# A helical minibinder against a cyanobacterial DUF4926 protein

This site on a DUF4926 domain-containing protein from Cyanophyceae poses a mixed chemical problem. Its strands expose aromatic and aliphatic side chains alongside glutamates, and an acidic loop adds further charge. A binder has to cover the nonpolar surface while leaving the polar groups with partners or access to water.

Target sequence: MIEPELFDVIELLRDLPDYQLKAGQQGAIVECYENGKFEVEFSDSDGETLALCPLSSEQFIVVWKAKTKQWLSLAEKVASVVFHLSDEHRREVLDFARFLYQR

Starting binder sequence: GAEEARELRIEMFRVLLRKLTARYKEYARENGEEEDDQAMIAYVVFGASLIMDQYKDEGIPLDPDKVSDEYVDEFLEENEEEILQ

Modelled complex:
Amino acid sequence: MIEPELFDVIELLRDLPDYQLKAGQQGAIVECYENGKFEVEFSDSDGETLALCPLSSEQFIVVWKAKTKQWLSLAEKVASVVFHLSDEHRREVLDFARFLYQR
Amino acid sequence: GAEEARELRIEMFRVLLRKLTARYKEYARENGEEEDDQAMIAYVVFGASLIMDQYKDEGIPLDPDKVSDEYVDEFLEENEEEILQ
């Protein structure tokens, strides 16, 4: 599991209608709270704040690590999403992956 | 207190994001390159994180209203190659 840390870039897994944000939008962690929540800055293409909102780790995946300066690979992103799934849905992902592997 | 310090760090980071976004766009324009969203995010967020680390390491007081354009420009000249990779 990829631990979210300060200044990591994250990607939303679900829409946040109260903040007018869509799944797939990326933001930067600007504060890590003691309760395991993260303050995330979502900016427009000019660097202006679209939203500054507290998120729980199950609402997003890390896509860029500040500590290593590396984008996560597709395999790492898939694993990150799977980490947040139920065992039932993890089984479905595994079954589909095996199908793709065998063609 | 701790909450005030946290709010100051958040505001400082937001100021840096705005300044670095403008610098990335200028860099792309000057080099005849198309703006790429992932490259911009990495440039801007990584650049801001490094500046925040330098403020901390040098003991510079956080003051979002007094972030020097000269400091940011000098920082970028010294670190831009690393940031762009």

At the start, binder helix 1 places Ile10 and Phe13 on the strands and forms salt bridges from Arg9, Arg14 and Lys25 to target Glu31, Glu41 and Asp46, respectively. Helix 2 lies across target Phe7, Val9, Ala28, Trp64 and Trp71.

Every structure and every effect on binding described here comes from computation, with nothing measured. Each trial mutates the parent, meaning the best design so far, and is compared with it.

## The tryptophan patch and the helix 1 face

Trial 1 puts serine in place of Ala42, a mutation expected to enhance affinity. On helix 2, the alanine grazes target Trp64 and Trp71, while the serine grazes Trp64 and Lys69. A small hydroxyl may suit this partly polar setting, though such light contacts explain little. Ser42 is carried forward.

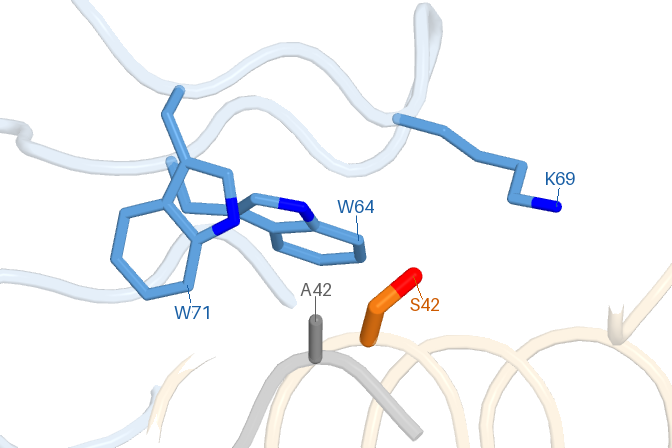
Serine (orange) in place of binder Ala42 (gray), with target Trp64, Lys69 and Trp71 in blue. The close-ups each come from a single predicted structure, whose polar contacts are dashed; only those that persist from model to model count as bonds in the text.

In trial 2, methionine in place of Phe46 brings a large predicted loss. The helix 2 phenylalanine rests against target Trp64 and Lys69, whereas the methionine variant cannot be placed reliably. A flat, rigid ring probably fits the indole and the lysine's hydrocarbon stem better than a flexible chain does.

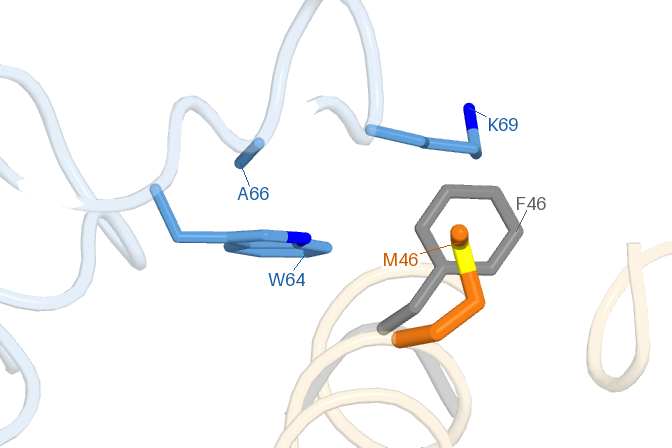
Methionine in place of binder Phe46, with target Trp64, Ala66 and Lys69.

Proline in place of Ile10, in trial 3, is computed to be unfavorable. The isoleucine lies against target Val30, Glu31 and Leu52, and the mutant's binding geometry is uncertain. Proline offers less nonpolar reach and lacks the amide hydrogen needed for helical bonding, so it may disturb both this contact and helix 1 itself.

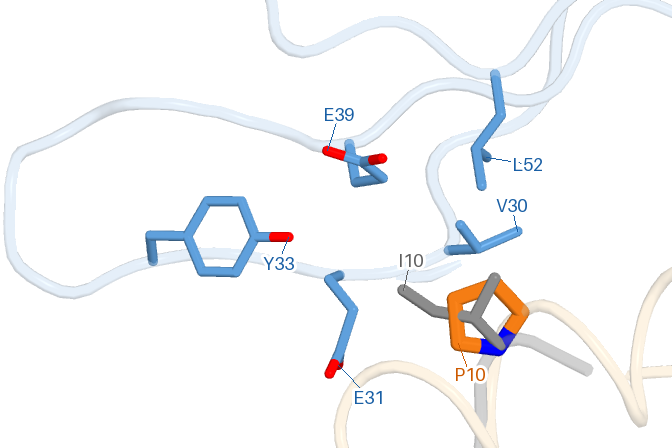
Proline in place of binder Ile10, with target Val30, Glu31 and Leu52.

Trial 4, asparagine in place of Lys25 on helix 1, is expected to reduce affinity. Both side chains hydrogen-bond to the backbone of target Ser45, but only lysine forms a salt bridge with target Asp46. Losing a positive charge beside the acidic loop is the likely cost.

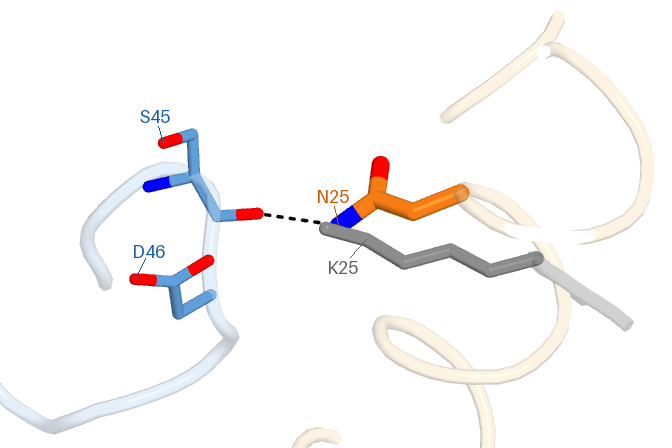
Asparagine in place of binder Lys25, with target Ser45 and Asp46.

Trial 5 sets proline in place of Ser49 and is predicted to be strongly deleterious. The serine sits against target Phe7, and no dependable arrangement emerges for the mutant. A proline here could bend helix 2 and displace neighboring interface residues. The parent still carries only the Ser42 mutation.

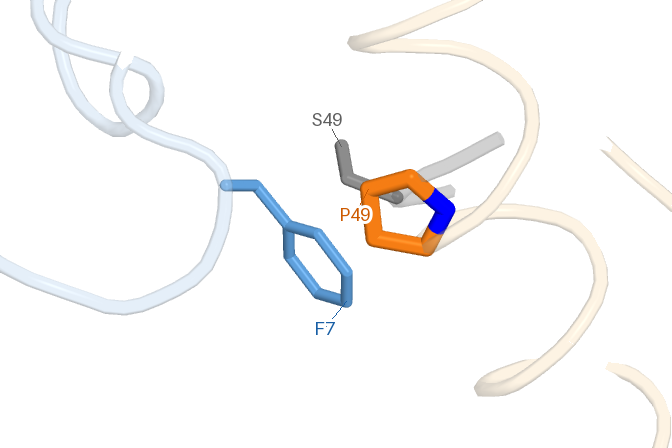
Proline in place of binder Ser49, with target Phe7.

Trial 6 combines threonine in place of Ile41 with tyrosine in place of Phe46, for a large predicted gain. Both helix 2 positions keep their target partners: Val9 and Trp71 for residue 41, Trp64 and Lys69 for residue 46. Binder Met40 also settles against target Ser45, and binder Ser42 against target Trp64. Each mutation introduces a hydroxyl while preserving a branched or aromatic shape, which may suit partly exposed positions. Neither is tested alone, so the credit cannot be divided. Both enter the parent.

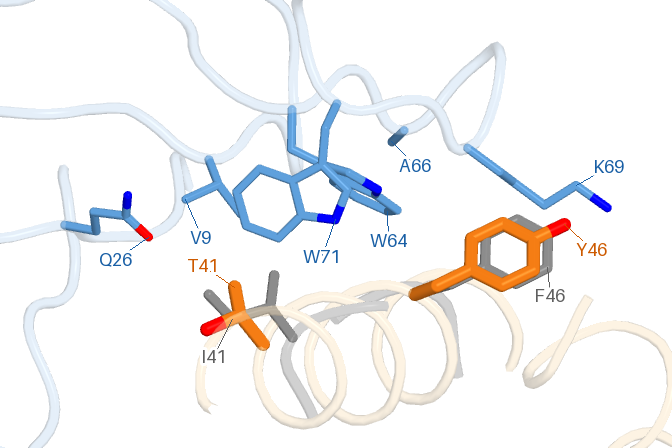
Threonine in place of binder Ile41 and tyrosine in place of Phe46, with target Val9, Trp64, Lys69 and Trp71.

## The acidic loop and the Trp71 edge

Asparagine in place of Arg18, in trial 7, is expected to hurt affinity badly. The helix 1 arginine lies along target Glu48. Asparagine hydrogen-bonds to that glutamate and to the backbone of target Gly47, and binder Leu17 gains contact with target Glu41. These additions apparently cannot replace a long, positive side chain near an acidic loop.

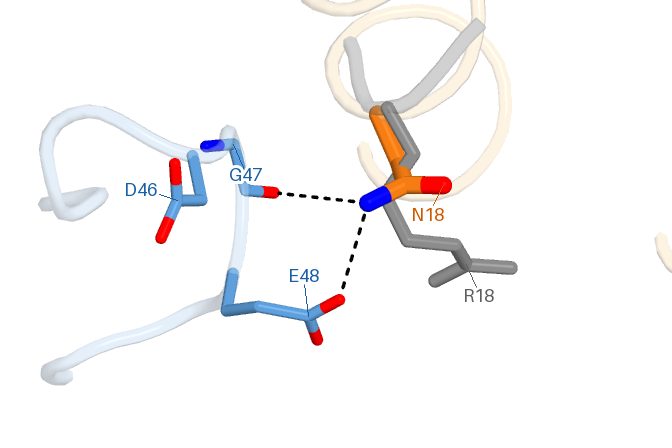
Asparagine in place of binder Arg18, with target Asp46, Gly47 and Glu48.

Trial 8 puts valine in place of Gln38, and the predicted loss is large. The helix 2 glutamine leans on target Trp71, while the valine variant has no well-defined placement. Valine is shorter, nonpolar and branched near the backbone, so it may be a poor match for both the indole and the helix.

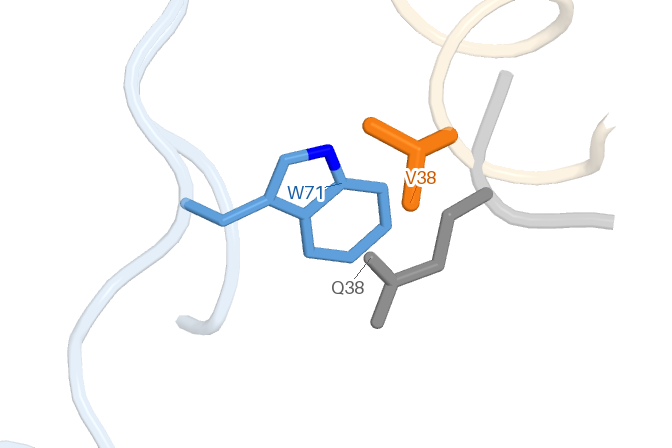
Valine in place of binder Gln38, with target Trp71.

In trial 9, tyrosine in place of Ser42 is computed to be highly unfavorable. Either residue contacts target Trp64, but with tyrosine present, binder Val45 loses its own contact with that ring. The bulky side chain probably crowds the patch, and a new hydrogen bond from binder Tyr46 to target Lys69 does not compensate.

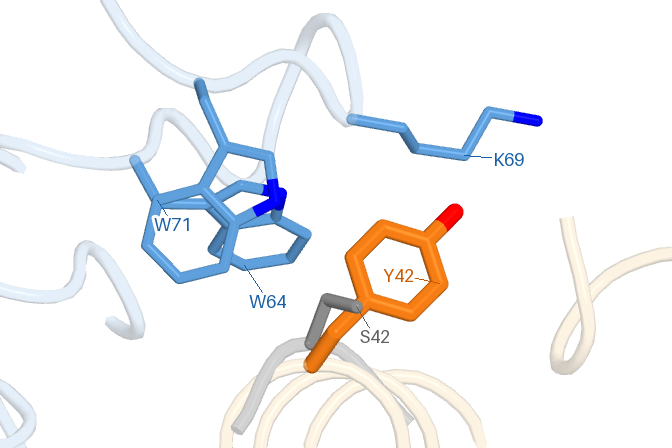
Tyrosine in place of binder Ser42, with target Trp64, Lys69 and Trp71.

Leucine in place of Gln85, in trial 10, is predicted to be neutral. The binder's terminal glutamine only brushes target Lys69, and leucine makes no lasting contact, so little seems to be at stake. The parent keeps Gln85.

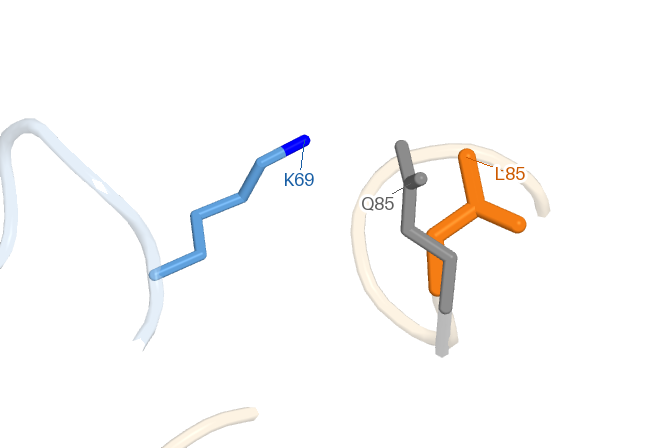
Leucine in place of binder Gln85, with target Lys69.

Trial 11, proline in place of Gln38, is expected to reduce affinity sharply. Proline still meets target Trp71, so touching that ring is not enough. Binder Ile10 and Met40 lose contact with target Glu31 and Ser45, respectively, while binder Leu17 reaches target Glu41. These scattered changes suggest that a constrained backbone alters how the helices sit.

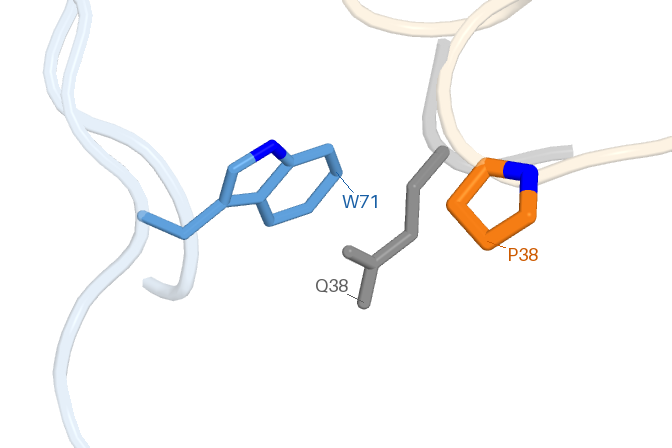
Proline in place of binder Gln38, with target Trp71.

With glutamine in place of Met40, trial 12 yields a predicted gain. The helix 2 methionine simply rests against target Ser45, whereas glutamine hydrogen-bonds to its backbone. An amide of similar length plausibly suits this polar loop better. A salt bridge also appears between binder Arg6 and target Glu39 and may contribute. Gln40 joins the parent.

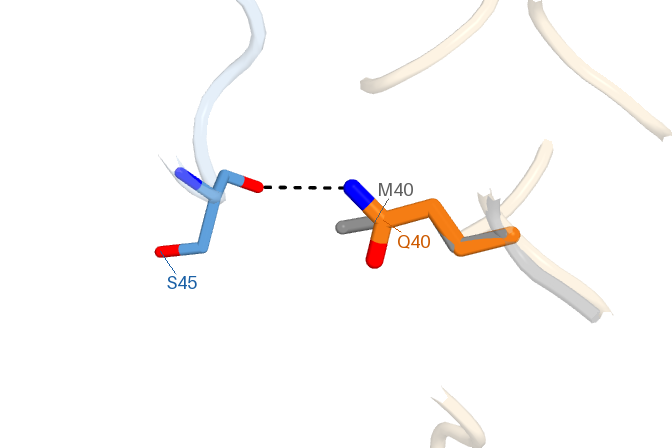
Glutamine in place of binder Met40, with target Ser45.

## The periphery and the surface from Phe7 to Trp71

Trial 13 places isoleucine in place of Glu80 and is predicted to be strongly deleterious. Neither residue at this helix 3 position makes persistent contact with the target. Binder Arg6 loses its salt bridge to target Glu39, while binder Ser42 gains a hydrogen bond to target Trp71. An effect on the binder's own fold is possible, but the contacts do not establish a cause.

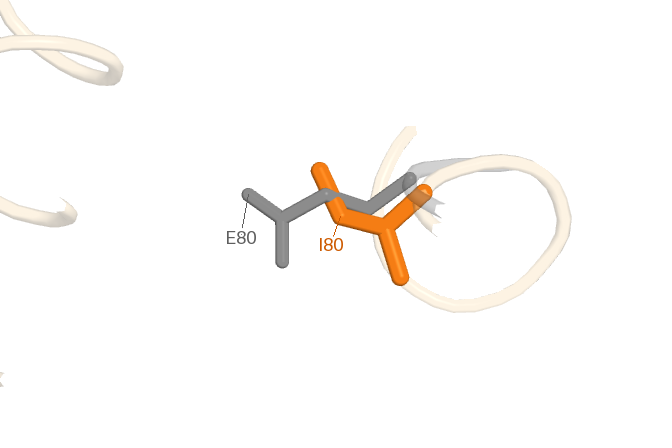
Isoleucine in place of binder Glu80, with no target residue near enough to be drawn.

Asparagine in place of Asp53, in trial 14, is expected to help affinity. Both helix 2 residues only skim target Phe7, so direct contacts leave the gain unexplained. Removing a negative charge may ease repulsion from an acidic target. Asn53 is carried forward.

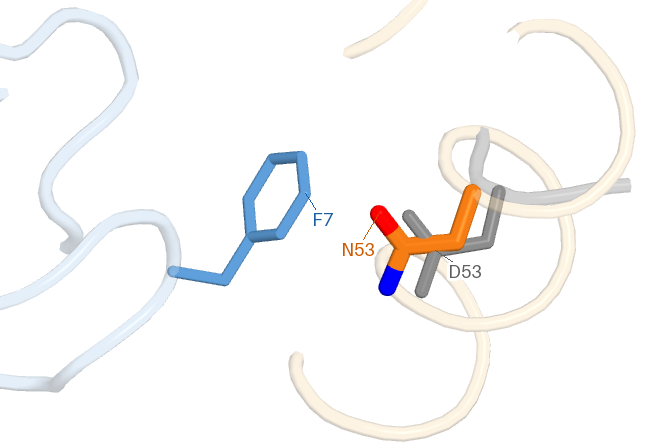
Asparagine in place of binder Asp53, with target Phe7.

In trial 15, isoleucine in place of Val45 leaves predicted affinity essentially unchanged. Both side chains project from helix 2 onto target Val9, Ala28 and Trp64. This nonpolar patch appears to accept the extra carbon without rewarding it, and Val45 stays.

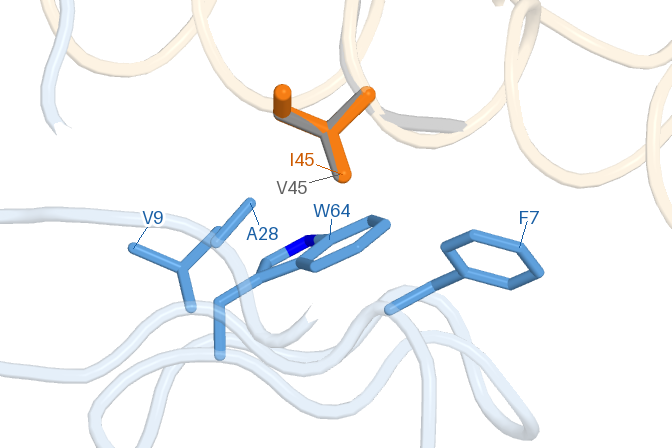
Isoleucine in place of binder Val45, with target Phe7, Val9, Ala28 and Trp64.

Trial 16, isoleucine in place of Gln38, is computed to be unfavorable. The contact with target Trp71 disappears and the binder shifts. Its Arg9 now touches target Leu6 and Phe7 and hydrogen-bonds to the backbone of target Val30. However, binder Phe13 leaves target Phe7, and binder Thr41 leaves target Val9 and Trp71. Together with the valine and proline results, this suggests that glutamine's flexible, polar side chain helps seat helix 2.

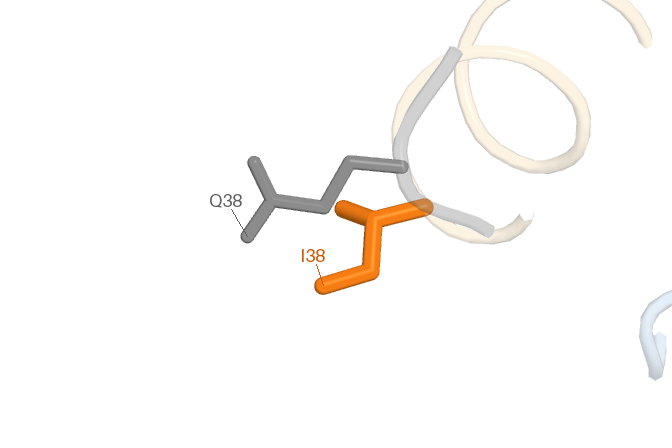
Isoleucine in place of binder Gln38, with the old binder overlaid on the new pose and no target residue near enough to be drawn.

Alanine in place of Ser42, in trial 17, is predicted to be neutral. Both residues rest against target Trp64. Since this reverses the first trial, serine's earlier advantage seems to depend on the surrounding sequence, and small size is the more consistent requirement. The parent retains Ser42.

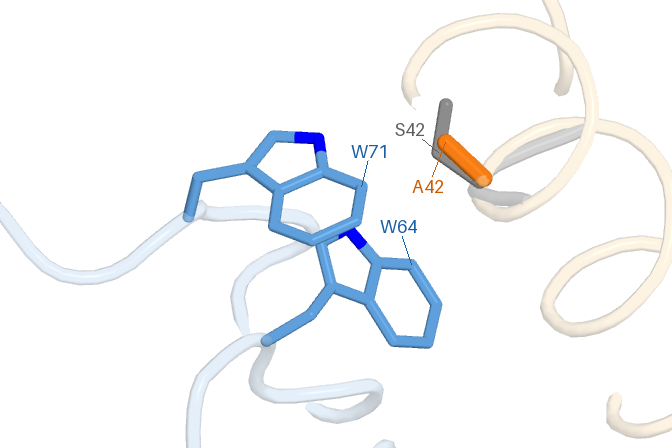
Alanine in place of binder Ser42, with target Trp64 and Trp71.

Trial 18 puts phenylalanine in place of Met52 on helix 2, at a predicted loss. Either side chain contacts target Phe7. Binder Phe13 and Val45 gain contacts with target Glu41 and Phe7, respectively, while binder Arg6 comes away from target Glu31. Flexible methionine may accommodate the target's ring without the adjustments that a rigid partner imposes.

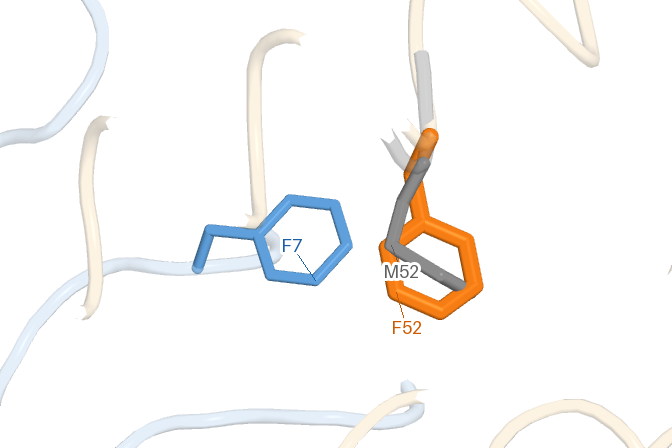
Phenylalanine in place of binder Met52, with target Phe7.

In trial 19, leucine in place of Phe13 is expected to reduce affinity greatly. The helix 1 ring spans target Phe7, Ala28 and Val30, and leucine misses Ala28. Binder Arg6 and Arg14 also lose their packing against target Glu31 and Glu41. New contacts from binder Ile10, Leu17 and Val45 to target Val30, Glu41 and Phe7, respectively, do not make up the difference. The breadth of the ring probably matters on this surface.

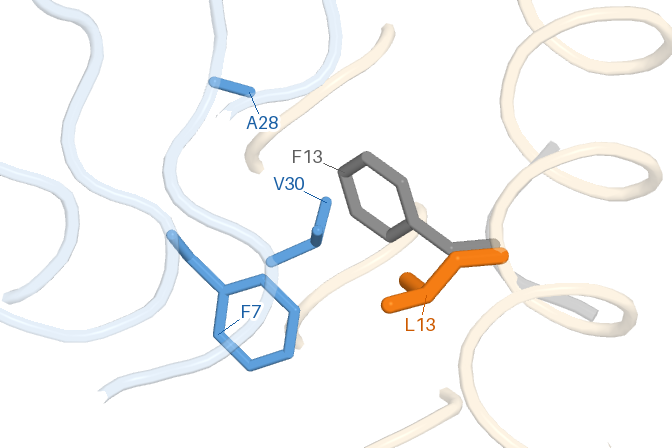
Leucine in place of binder Phe13, with target Phe7, Ala28 and Val30.

## The whole interface

The best design is the one produced in trial 14. It differs from the start by Gln40, Thr41, Ser42, Tyr46 and Asn53, with a large predicted gain overall and a confidently modelled interface.

Final binder sequence: GAEEARELRIEMFRVLLRKLTARYKEYARENGEEEDDQAQTSYVVYGASLIMNQYKDEGIPLDPDKVSDEYVDEFLEENEEEILQ

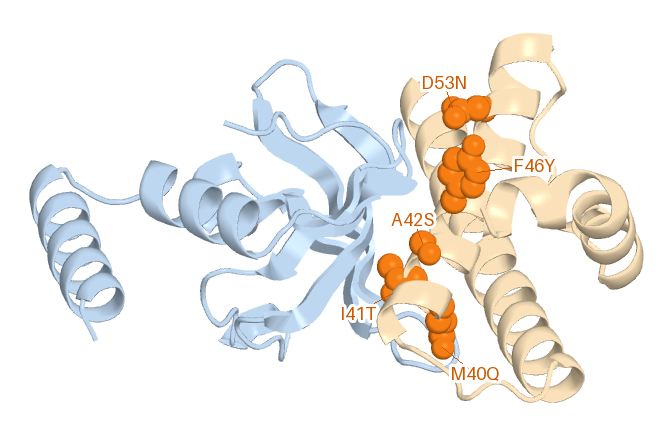
The final complex, with the target pale blue, the binder pale orange and the side chains that differ from the start as orange spheres.

The predictions favor aromatic side chains at binder positions 13 and 46: phenylalanine across target Phe7, Ala28 and Val30, and a ring against target Trp64 and Lys69. Tyrosine at 46 is supported only jointly with Thr41, which meets target Val9 and Trp71. Around these, the binder does best with serine or alanine at 42, valine or isoleucine at 45, methionine at 52, and glutamine at 38 against target Trp71.

Toward the acidic loop, the predictions favor the long, positive binder residues Arg18 and Lys25, although the final model shows Lys25 bonding only to the backbone of target Ser45. They also favor neutral amides at binder positions 40 and 53. Binder Arg6, Arg9 and Arg14 form modelled salt bridges with target Glu39, Glu31 and Glu41, but no mutation tests them.

On the binder, the predictions argue against proline at 10, 38 or 49, a bulky ring at 42 or 52, branched nonpolar residues at 38, and asparagine at 18 or 25. They also favor keeping Glu80 over isoleucine, even though that position lies away from the target.